# Shaping a minibinder for a DUF2190 family protein

The target is a DUF2190 family protein: MSVRPTFTSGDVFTAANANILATSIVALNAQAGTAYTAALTDVGKLVNFTSSSAVVFTIPASGTVAFAVGDQINVYQSGSGQVTITPAATVTIRSAGSKLKTNAQYAVATCIKIATDEWIALGNLSA

The starting minibinder: SLSKKVLMKELEKLLKEIAKIMPKSVVKKLPELKKAFKKIMKKNDDPADATMAIDRAFYKFLKKNGVSEKDTKKYMSKFERALPKIFNKAAAS

The predicted pose of the binder on its target:
């Protein structure tokens, strides 16, 4: 489920929803580990990988994490460890030239869900 | 570097936990999956390749053993949520 709130007539406007809207600017999620799976709270945000070791960034199946079509997640390699954008079982990630690894320190890439279990990846990537 | 010993130990722990909610007929076949995981680790030094292959091996194991779509989603979700923690632990050791 996307963390982006939706409202219909008669809904109560809660402090939780107000705080979500207040933090809708691109926020950083710093990750020091070498393995991480995208979460709904990453939608519209930048996951900042700070590790000096190679990092596995996994895009999960729709049955595991229910991202909406159109959801995007930004990936940033601030550490010296190369980040690999890695599909979970049943997931297809399409990228020009089949490039799914960050190409240098400070590389940025974007992952976008375009259909059930189908994502694209673009940015500063190498094979 | 990735400790294959730690990785296998943590994967076996995870399978034991998931086995608690699996049918006995599927649990009986888990040694085949453990063997496949060991083979994957021997073939794959790259952590991303290993992660992908292990996850796919679990998925294929469930389908081969006739696990329903509903139960496959349940077991895969539990497995995949734990997998990054397991790899992080193996990388740290």
């Amino acid at each position: 489920m996307s963390v982006r709130p939706t409202f219909t007539s008669g809904d109560v406007f809660t402090a939780a929803n107000a705080n979500i809207l207040a933090t809708s600017i691109v926020a950083l999620n710093a990750q020091a580990g070498t393995a991480y799976t995208a979460a709904l709270t990453d939608v519209g945000k930048l996951v900042n990988f700070t590790s000096s070791s190679a990092v596995v960034f996994t895009i999960p199946a729709s049955g595991t994490v229910a991202f909406a079509v159109g959801d995007q997640i930004n990936v940033y390699q601030s550490g010296s460890g190369q980040v690999t954008i890695t599909p979970a079982a049943t997931v297809t990630i399409r990228s020009a030239g089949s490039k799914l690894k960050t190409n240098a320190q400070y590389a940025v890439a974007t992952c976008i869900k375009i259909a059930t279990d189908e994502w694209i990846a673009l940015g500063n990537l190498s094979a | 570097s990735l400790s294959k010993k730690v990785l296998m130990k943590e994967l076996e722990k995870l399978l034991k936990e998931i086995a608690k909610i699996m049918p006995k007929s599927v649990v009986k076949k888990l040694p085949e999956l453990k063997k496949a995981f060991k083979k994957i680790m021997k073939k794959n030094d790259d952590p991303a390749d290993a992660t992908m292959a292990i996850d796919r091996a679990f998925y294929k194991f469930l389908k081969k053993n006739g696990v329903s779509e509903k139960d496959t989603k349940k077991y895969m979700s539990k497995f995949e949520r734990a997998l990054p923690k397991i790899f992080n632990k193996a990388a740290a050791s």

All structures and effects on binding described here come from computational prediction, and none has been measured in a laboratory.

## Helices 3 and 4 against the target's strands and loops

Problem: Binder M52, in helix 3, rests on target P87, while E80, in helix 4, hydrogen-bonds to target T64. Is predicted binding better after M52→L and E80→R?

Solution: No, it is far worse. The variant has no reliable bound position. Reversing the charge at 80 may be responsible, but so may the branched leucine.

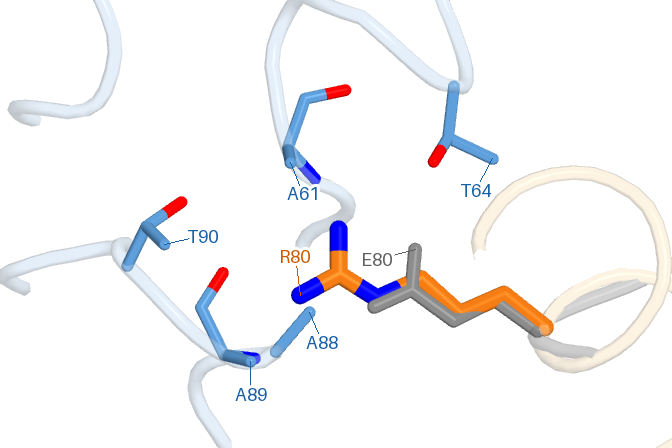
E80→R overlaid on the earlier pose near target T64, A88 and A89, with the old side chain gray, the new one orange and target residues blue. The close-ups each come from a single predicted structure, whose polar contacts are dashed; the discussion ignores those that don't recur across predictions.

Problem: Binder A48 lies against target V56 and T84, and E80 bonds to target T64. Are A48→H and E80→Q positive, negative or null for predicted affinity?

Solution: Strongly negative, most likely. No convincing complex forms. Histidine may be too big for alanine's place, or the charge at 80 may matter.

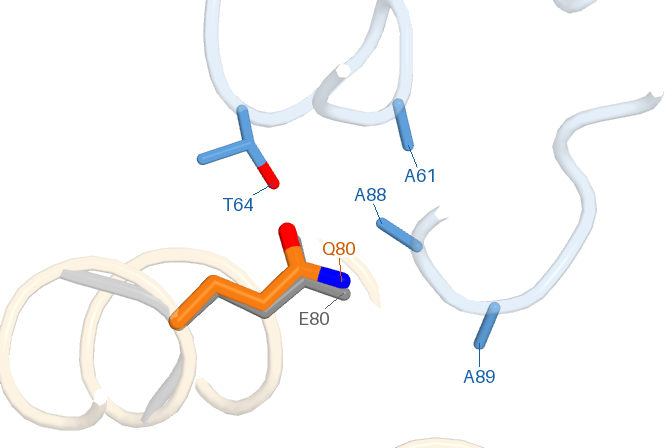
E80→Q overlaid on the earlier pose, near target T64, A88 and A89.

Problem: Binder T51 touches target V56, and D55 hydrogen-bonds to the backbone of target A89. Are T51→Y and D55→W expected to enhance or reduce affinity?

Solution: They are expected to reduce it greatly, and the binder's placement becomes uncertain. Tryptophan cannot accept a hydrogen bond as aspartate does, which is one plausible cause.

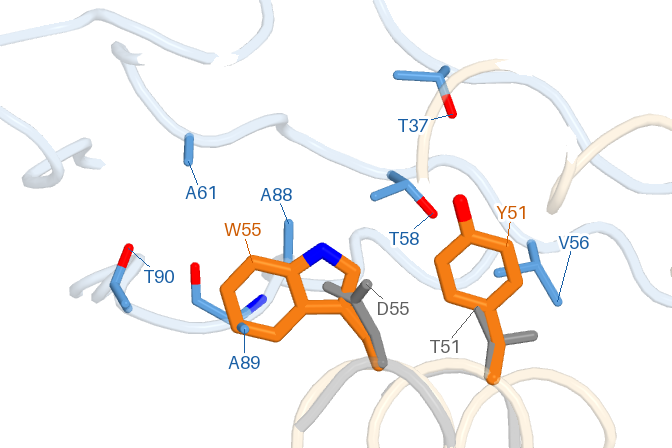
T51→Y and D55→W on the earlier pose, near target V56, T58 and A89.

Problem: Still in the starting design, binder T51 meets target V56 and M52 meets target P87. Is modelled binding better after T51→W and M52→Q?

Solution: Better, yes. W51 covers target V56 and T58 and hydrogen-bonds to T58, while Q52 keeps the contact with P87. The broad indole ring, with its NH donor, seems suited to this partly polar strand, though neither mutation is tested alone. Both enter the best design so far.

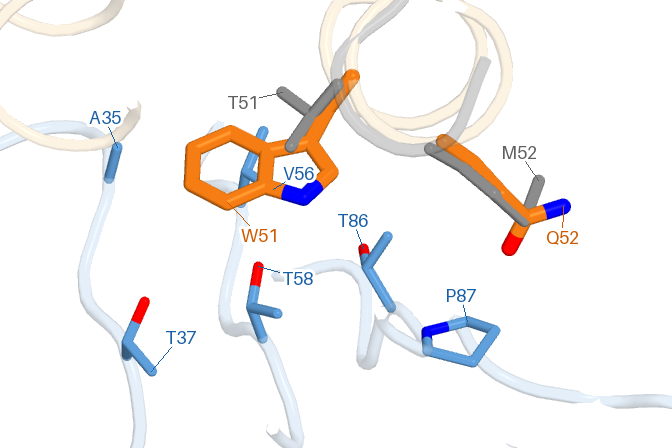
T51→W and M52→Q beside target V56, T58 and P87.

## The interface and its outskirts

Problem: Binder S3, in a loop, and K60, in helix 3, have no lasting contact with the target. How do S3→M and K60→R rate for predicted affinity?

Solution: Strongly negative, most likely. The variant cannot be docked with confidence, and the contacts do not explain why.

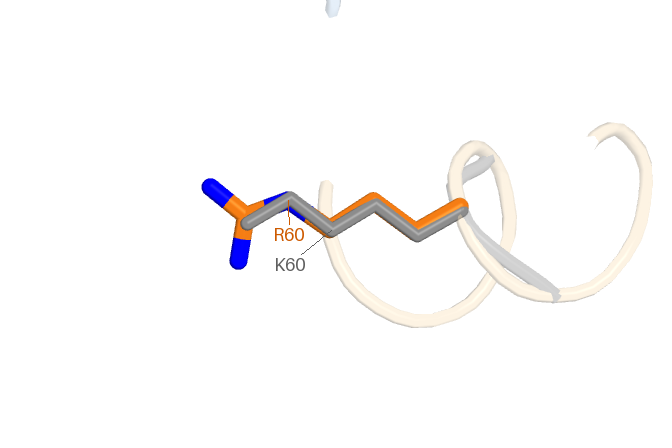
K60→R on the earlier pose, with no target residue near enough to draw.

Problem: Binder S25, in helix 2, has no regular target partner, while R56, in helix 3, leans on target A89. Should we expect S25→K and R56→K to enhance or reduce affinity?

Solution: Neither; the prediction is about the same. K25 finds no partner and K56 still meets A89, suggesting that either long, basic side chain serves. The mutations are not kept.

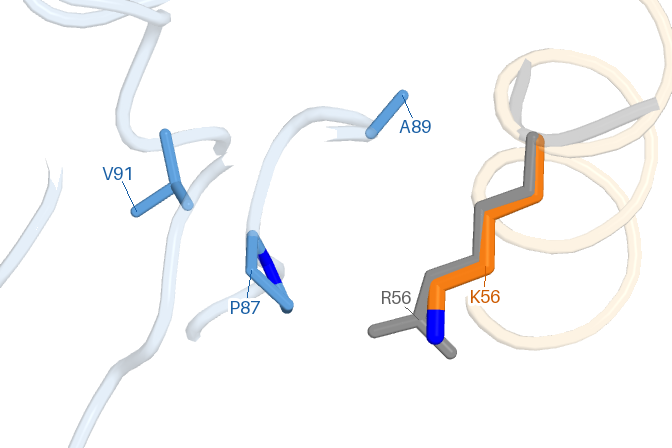
R56→K beside target P87, A89 and V91.

Problem: Binder W51 spans target V56 and T58, and A91, in helix 4, touches target T34. Is predicted binding better after W51→Q and A91→Q?

Solution: No, it is much worse, with no dependable binding arrangement. Glutamine may be a poor substitute for the ring's flat surface, or too long at 91.

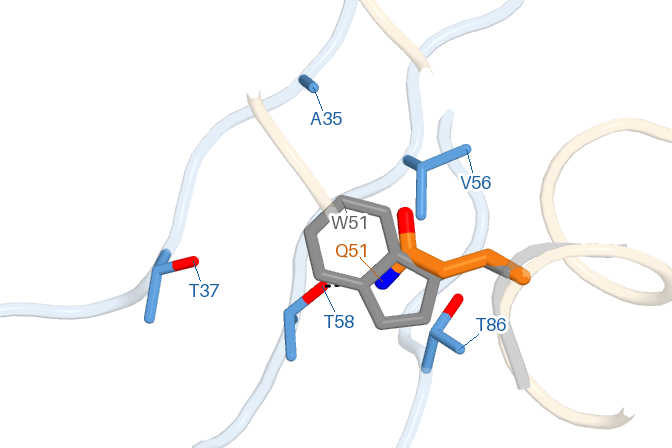
W51→Q beside target V56, T58 and T86.

Problem: Binder L14, in helix 1, makes no consistent target contact, and E80 hydrogen-bonds to target T64. Are L14→T and E80→D positive, negative or null for computed affinity?

Solution: Positive, most likely. T14 stays off the target and D80 only grazes target T64 and A88, but binder R81 now settles against T64. The old hydrogen bond thus appears dispensable. The shorter acid may make room for its neighbour, although T14 could also contribute indirectly. Both mutations are carried forward.

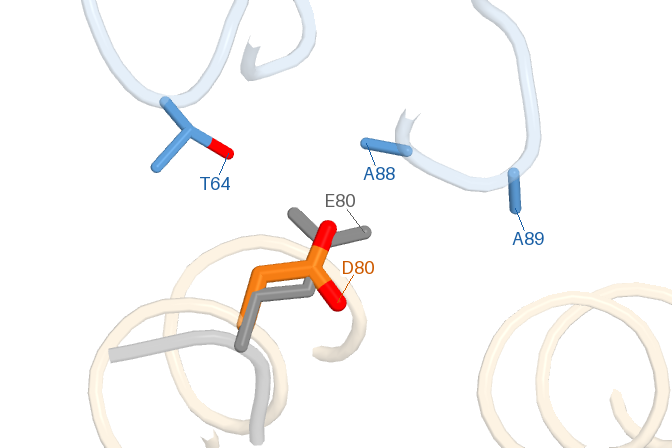
E80→D beside target T64, A88 and A89.

## The middle of the binding face

Problem: Binder W51 now touches target V56, T58 and T86, hydrogen-bonding to T58, and P84 in helix 4 sits on target A35. Are W51→S and P84→L expected to raise or lower affinity?

Solution: They are expected to lower it sharply. No trustworthy complex emerges. Serine probably leaves the strands uncovered, and leucine may fit poorly where compact proline sits.

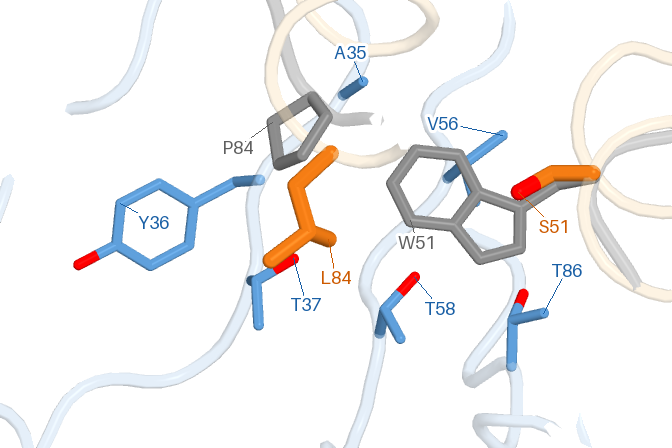
W51→S and P84→L on the earlier pose, near target A35, V56 and T58.

Problem: Binder W51 lies across target V56, T58 and T86, while D55 bonds to the backbone of target A89. Does modelled binding improve with W51→Q and D55→Y?

Solution: No, it becomes far worse, and the binder has no clear seat. Losing the indole, the hydrogen-bonding carboxylate or both could account for this.

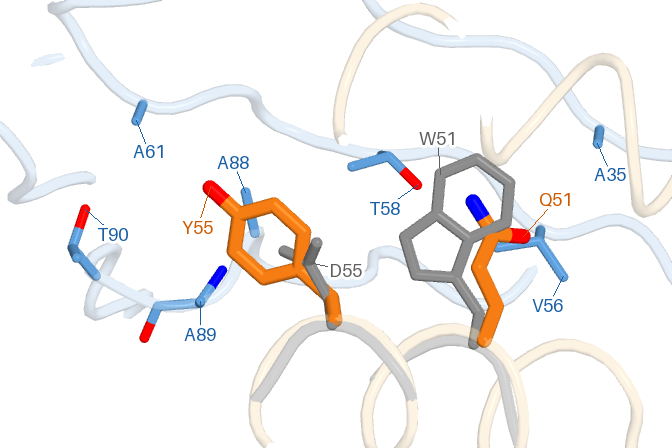
W51→Q and D55→Y on the earlier pose, near target V56, T58 and A89.

Problem: Binder D55 holds the backbone of target A89, and Y59, one helical turn along, covers target A89 and T90. How do D55→E and Y59→D rate for predicted affinity?

Solution: Strongly negative, most likely. E55 keeps the backbone bond and also reaches target A88, but D59 merely brushes A89. Binder W51 loses target T86, and binder S77 and R81 lose target T64. Removing the tyrosine ring or lengthening the acid may shift how both helices sit.

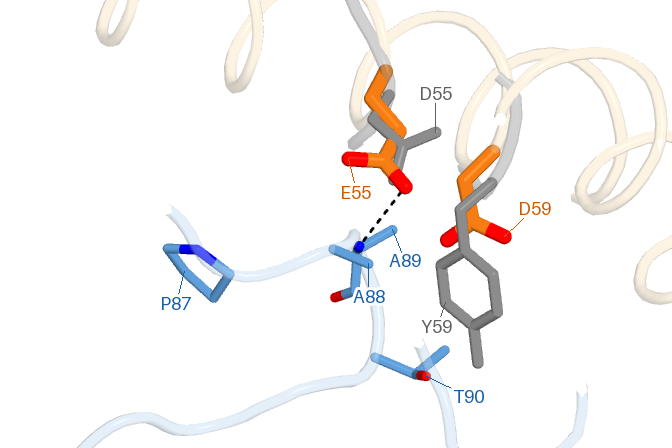
D55→E and Y59→D beside target A88, A89 and T90.

## Helix 4 and the start of helix 3

Problem: Binder A48 nestles against target V56 and T84, while R81 touches target T64 and hydrogen-bonds to its backbone. Are A48→W and R81→N expected to enhance or reduce affinity?

Solution: They are expected to reduce it greatly, leaving the bound geometry unresolved. As with histidine, crowding at 48 is a reasonable guess, but asparagine's shorter reach at 81 may also count.

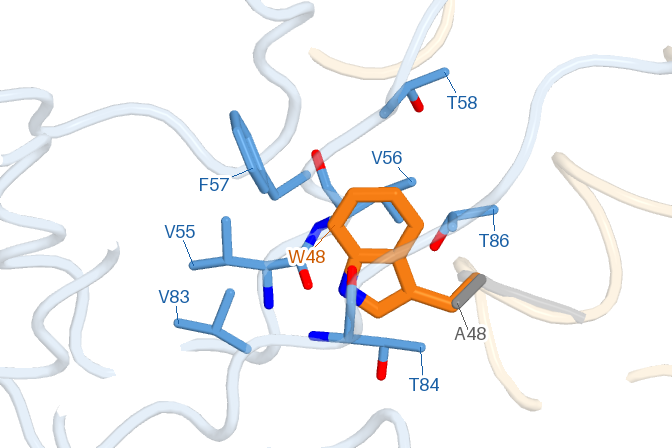
A48→W on the earlier pose, near target V56, T84 and T86.

Problem: Binder N88 hydrogen-bonds to the backbone of target T34 and A35 and to the T34 side chain, and binder A91 also touches T34. Is predicted binding better after N88→T and A91→I?

Solution: No, it is far worse. I91 still meets T34, but T88 loses the hydrogen bonds and scarcely reaches either residue. Asparagine's amide can both donate and accept, so its loss is the likelier cause.

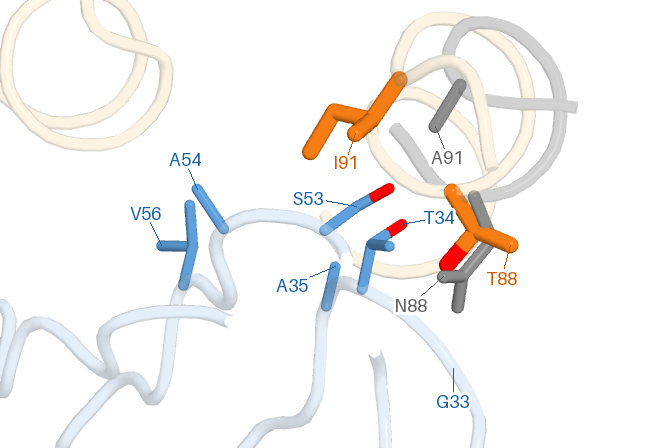
N88→T and A91→I beside target G33, T34 and A35.

Problem: Binder D46, in the loop before helix 3, forms a salt bridge with target K101, and N88 bonds to target T34 and A35. Are D46→E and N88→R positive, negative or null for modelled affinity?

Solution: Strongly negative, most likely, with no credible docking. Glutamate keeps the charge, so suspicion falls more on the long arginine, though extra length could disturb either site.

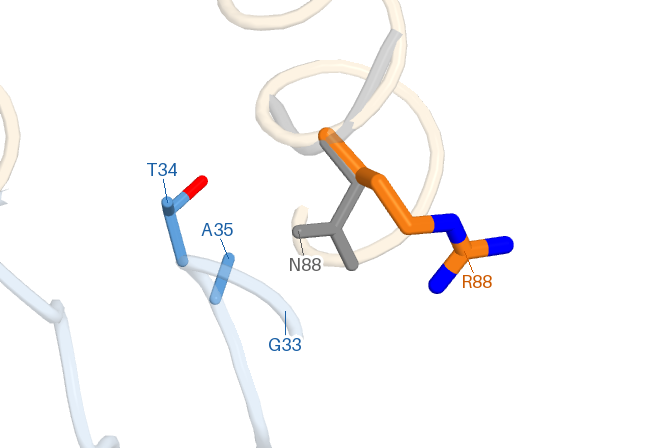
N88→R on the earlier pose, near target G33, T34 and A35.

Problem: Binder A53, in helix 3, has no stable target contact, while R81 lies on target T64 and bonds to its backbone. Should we expect A53→G and R81→I to enhance or reduce affinity?

Solution: They are expected to enhance it. G53 remains out of contact, and I81 rests on T64 without the hydrogen bond. A branched hydrophobic side chain may suit threonine's methyl group, though an indirect effect of glycine cannot be excluded. Both join the best design so far.

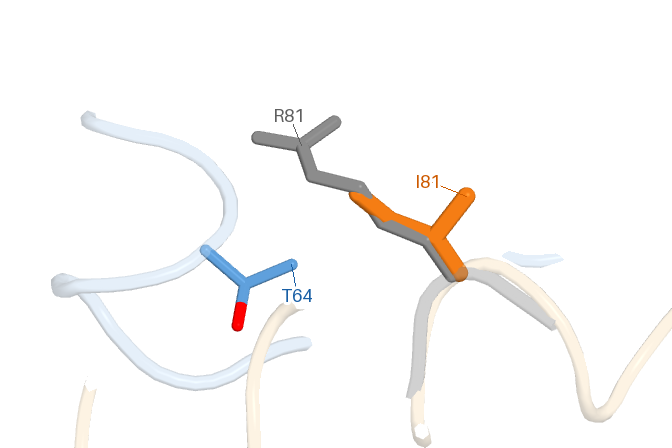
R81→I beside target T64.

Problem: Binder P47, at the start of helix 3, touches target A54, and R56 touches target A89. Is computed binding better after P47→W and R56→V?

Solution: No, it is much worse, and the complex is poorly defined. Tryptophan may overfill proline's place, while valine is short and less favorable in a helix than arginine or lysine.

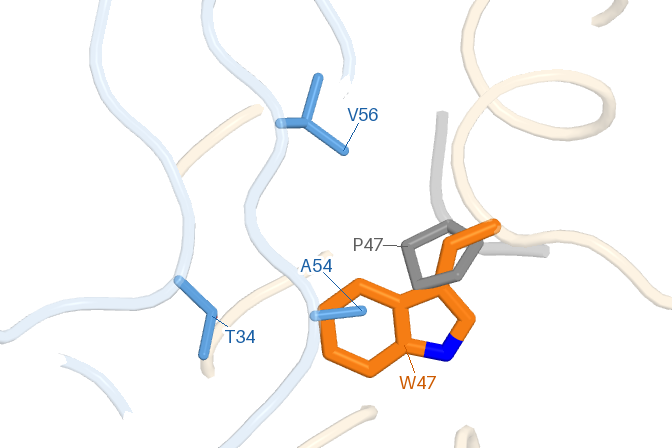
P47→W beside target T34, A54 and V56.

Problem: Binder S3 has no persistent target partner, and W51 now lies against target V56, T58 and A88. How do S3→M and W51→E rate for predicted affinity?

Solution: Strongly negative, most likely. No bound arrangement is reliable. Trading a large ring for a charge beside target V56 is plausibly costly, but S3→M also appears in an earlier losing variant, so the blame cannot be assigned.

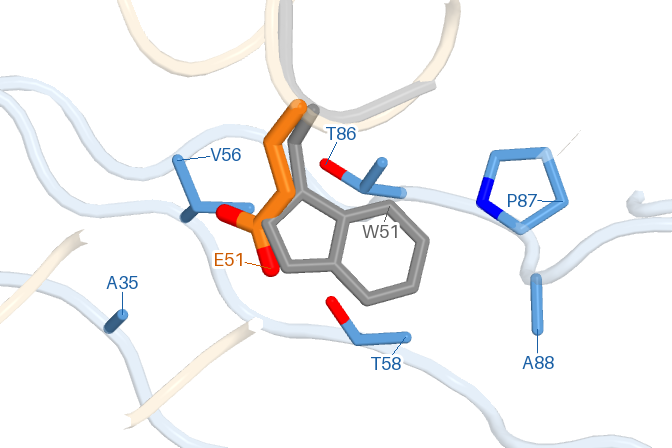
W51→E on the earlier pose, near target V56, T58 and A88.

## What this target wants from a binder

The best design overall carries L14→T, T51→W, M52→Q, A53→G, E80→D and R81→I. It is predicted to bind far better than the start, with a confidently modelled interface.

Its sequence: SLSKKVLMKELEKTLKEIAKIMPKSVVKKLPELKKAFKKIMKKNDDPADAWQGIDRAFYKFLKKNGVSEKDTKKYMSKFDIALPKIFNKAAAS

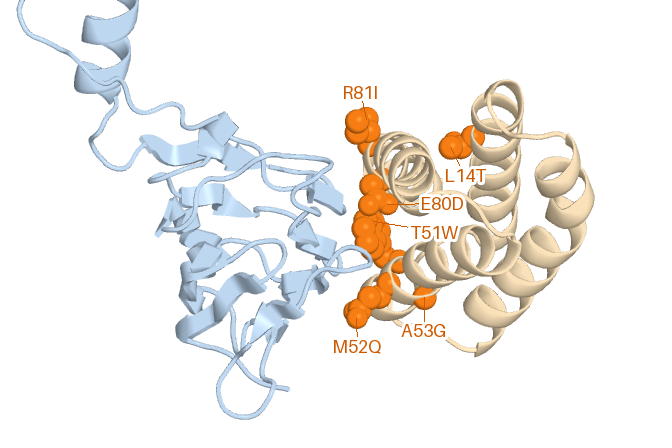
The final complex, with the target pale blue, the binder pale orange and side chains that differ from the start as orange spheres.

The predictions favor a binder that presents helices 3 and 4 to the target's strands and loops. Because all mutations come in pairs, preferences at single positions remain inferences.

On helix 3, they favor a broad tryptophan at 51 over target V56 and T58, with compact P47 and A48 against target A54 and T84. Binder Q52 meets target T86 and P87. Around target A89, the preferred set is a short acid at 55 for the backbone hydrogen bond, a long basic residue at 56 and tyrosine at 59. Just before the helix, D46 pairs with target K101.

On helix 4, they favor the amide of N88 for hydrogen bonds to target T34 and A35, flanked by small P84 and A91. Near target T64, packing by binder S77 and I81, with aspartate at 80, appears to serve without any hydrogen bond.

The predictions argue against bulky residues at binder positions 47, 48 and 55, against removing the acid at 80, and against giving up the rings at 51 and 59 or the amide at 88. They also advise care outside the interface, since mutating residues that do not touch the target can still undo the modelled complex.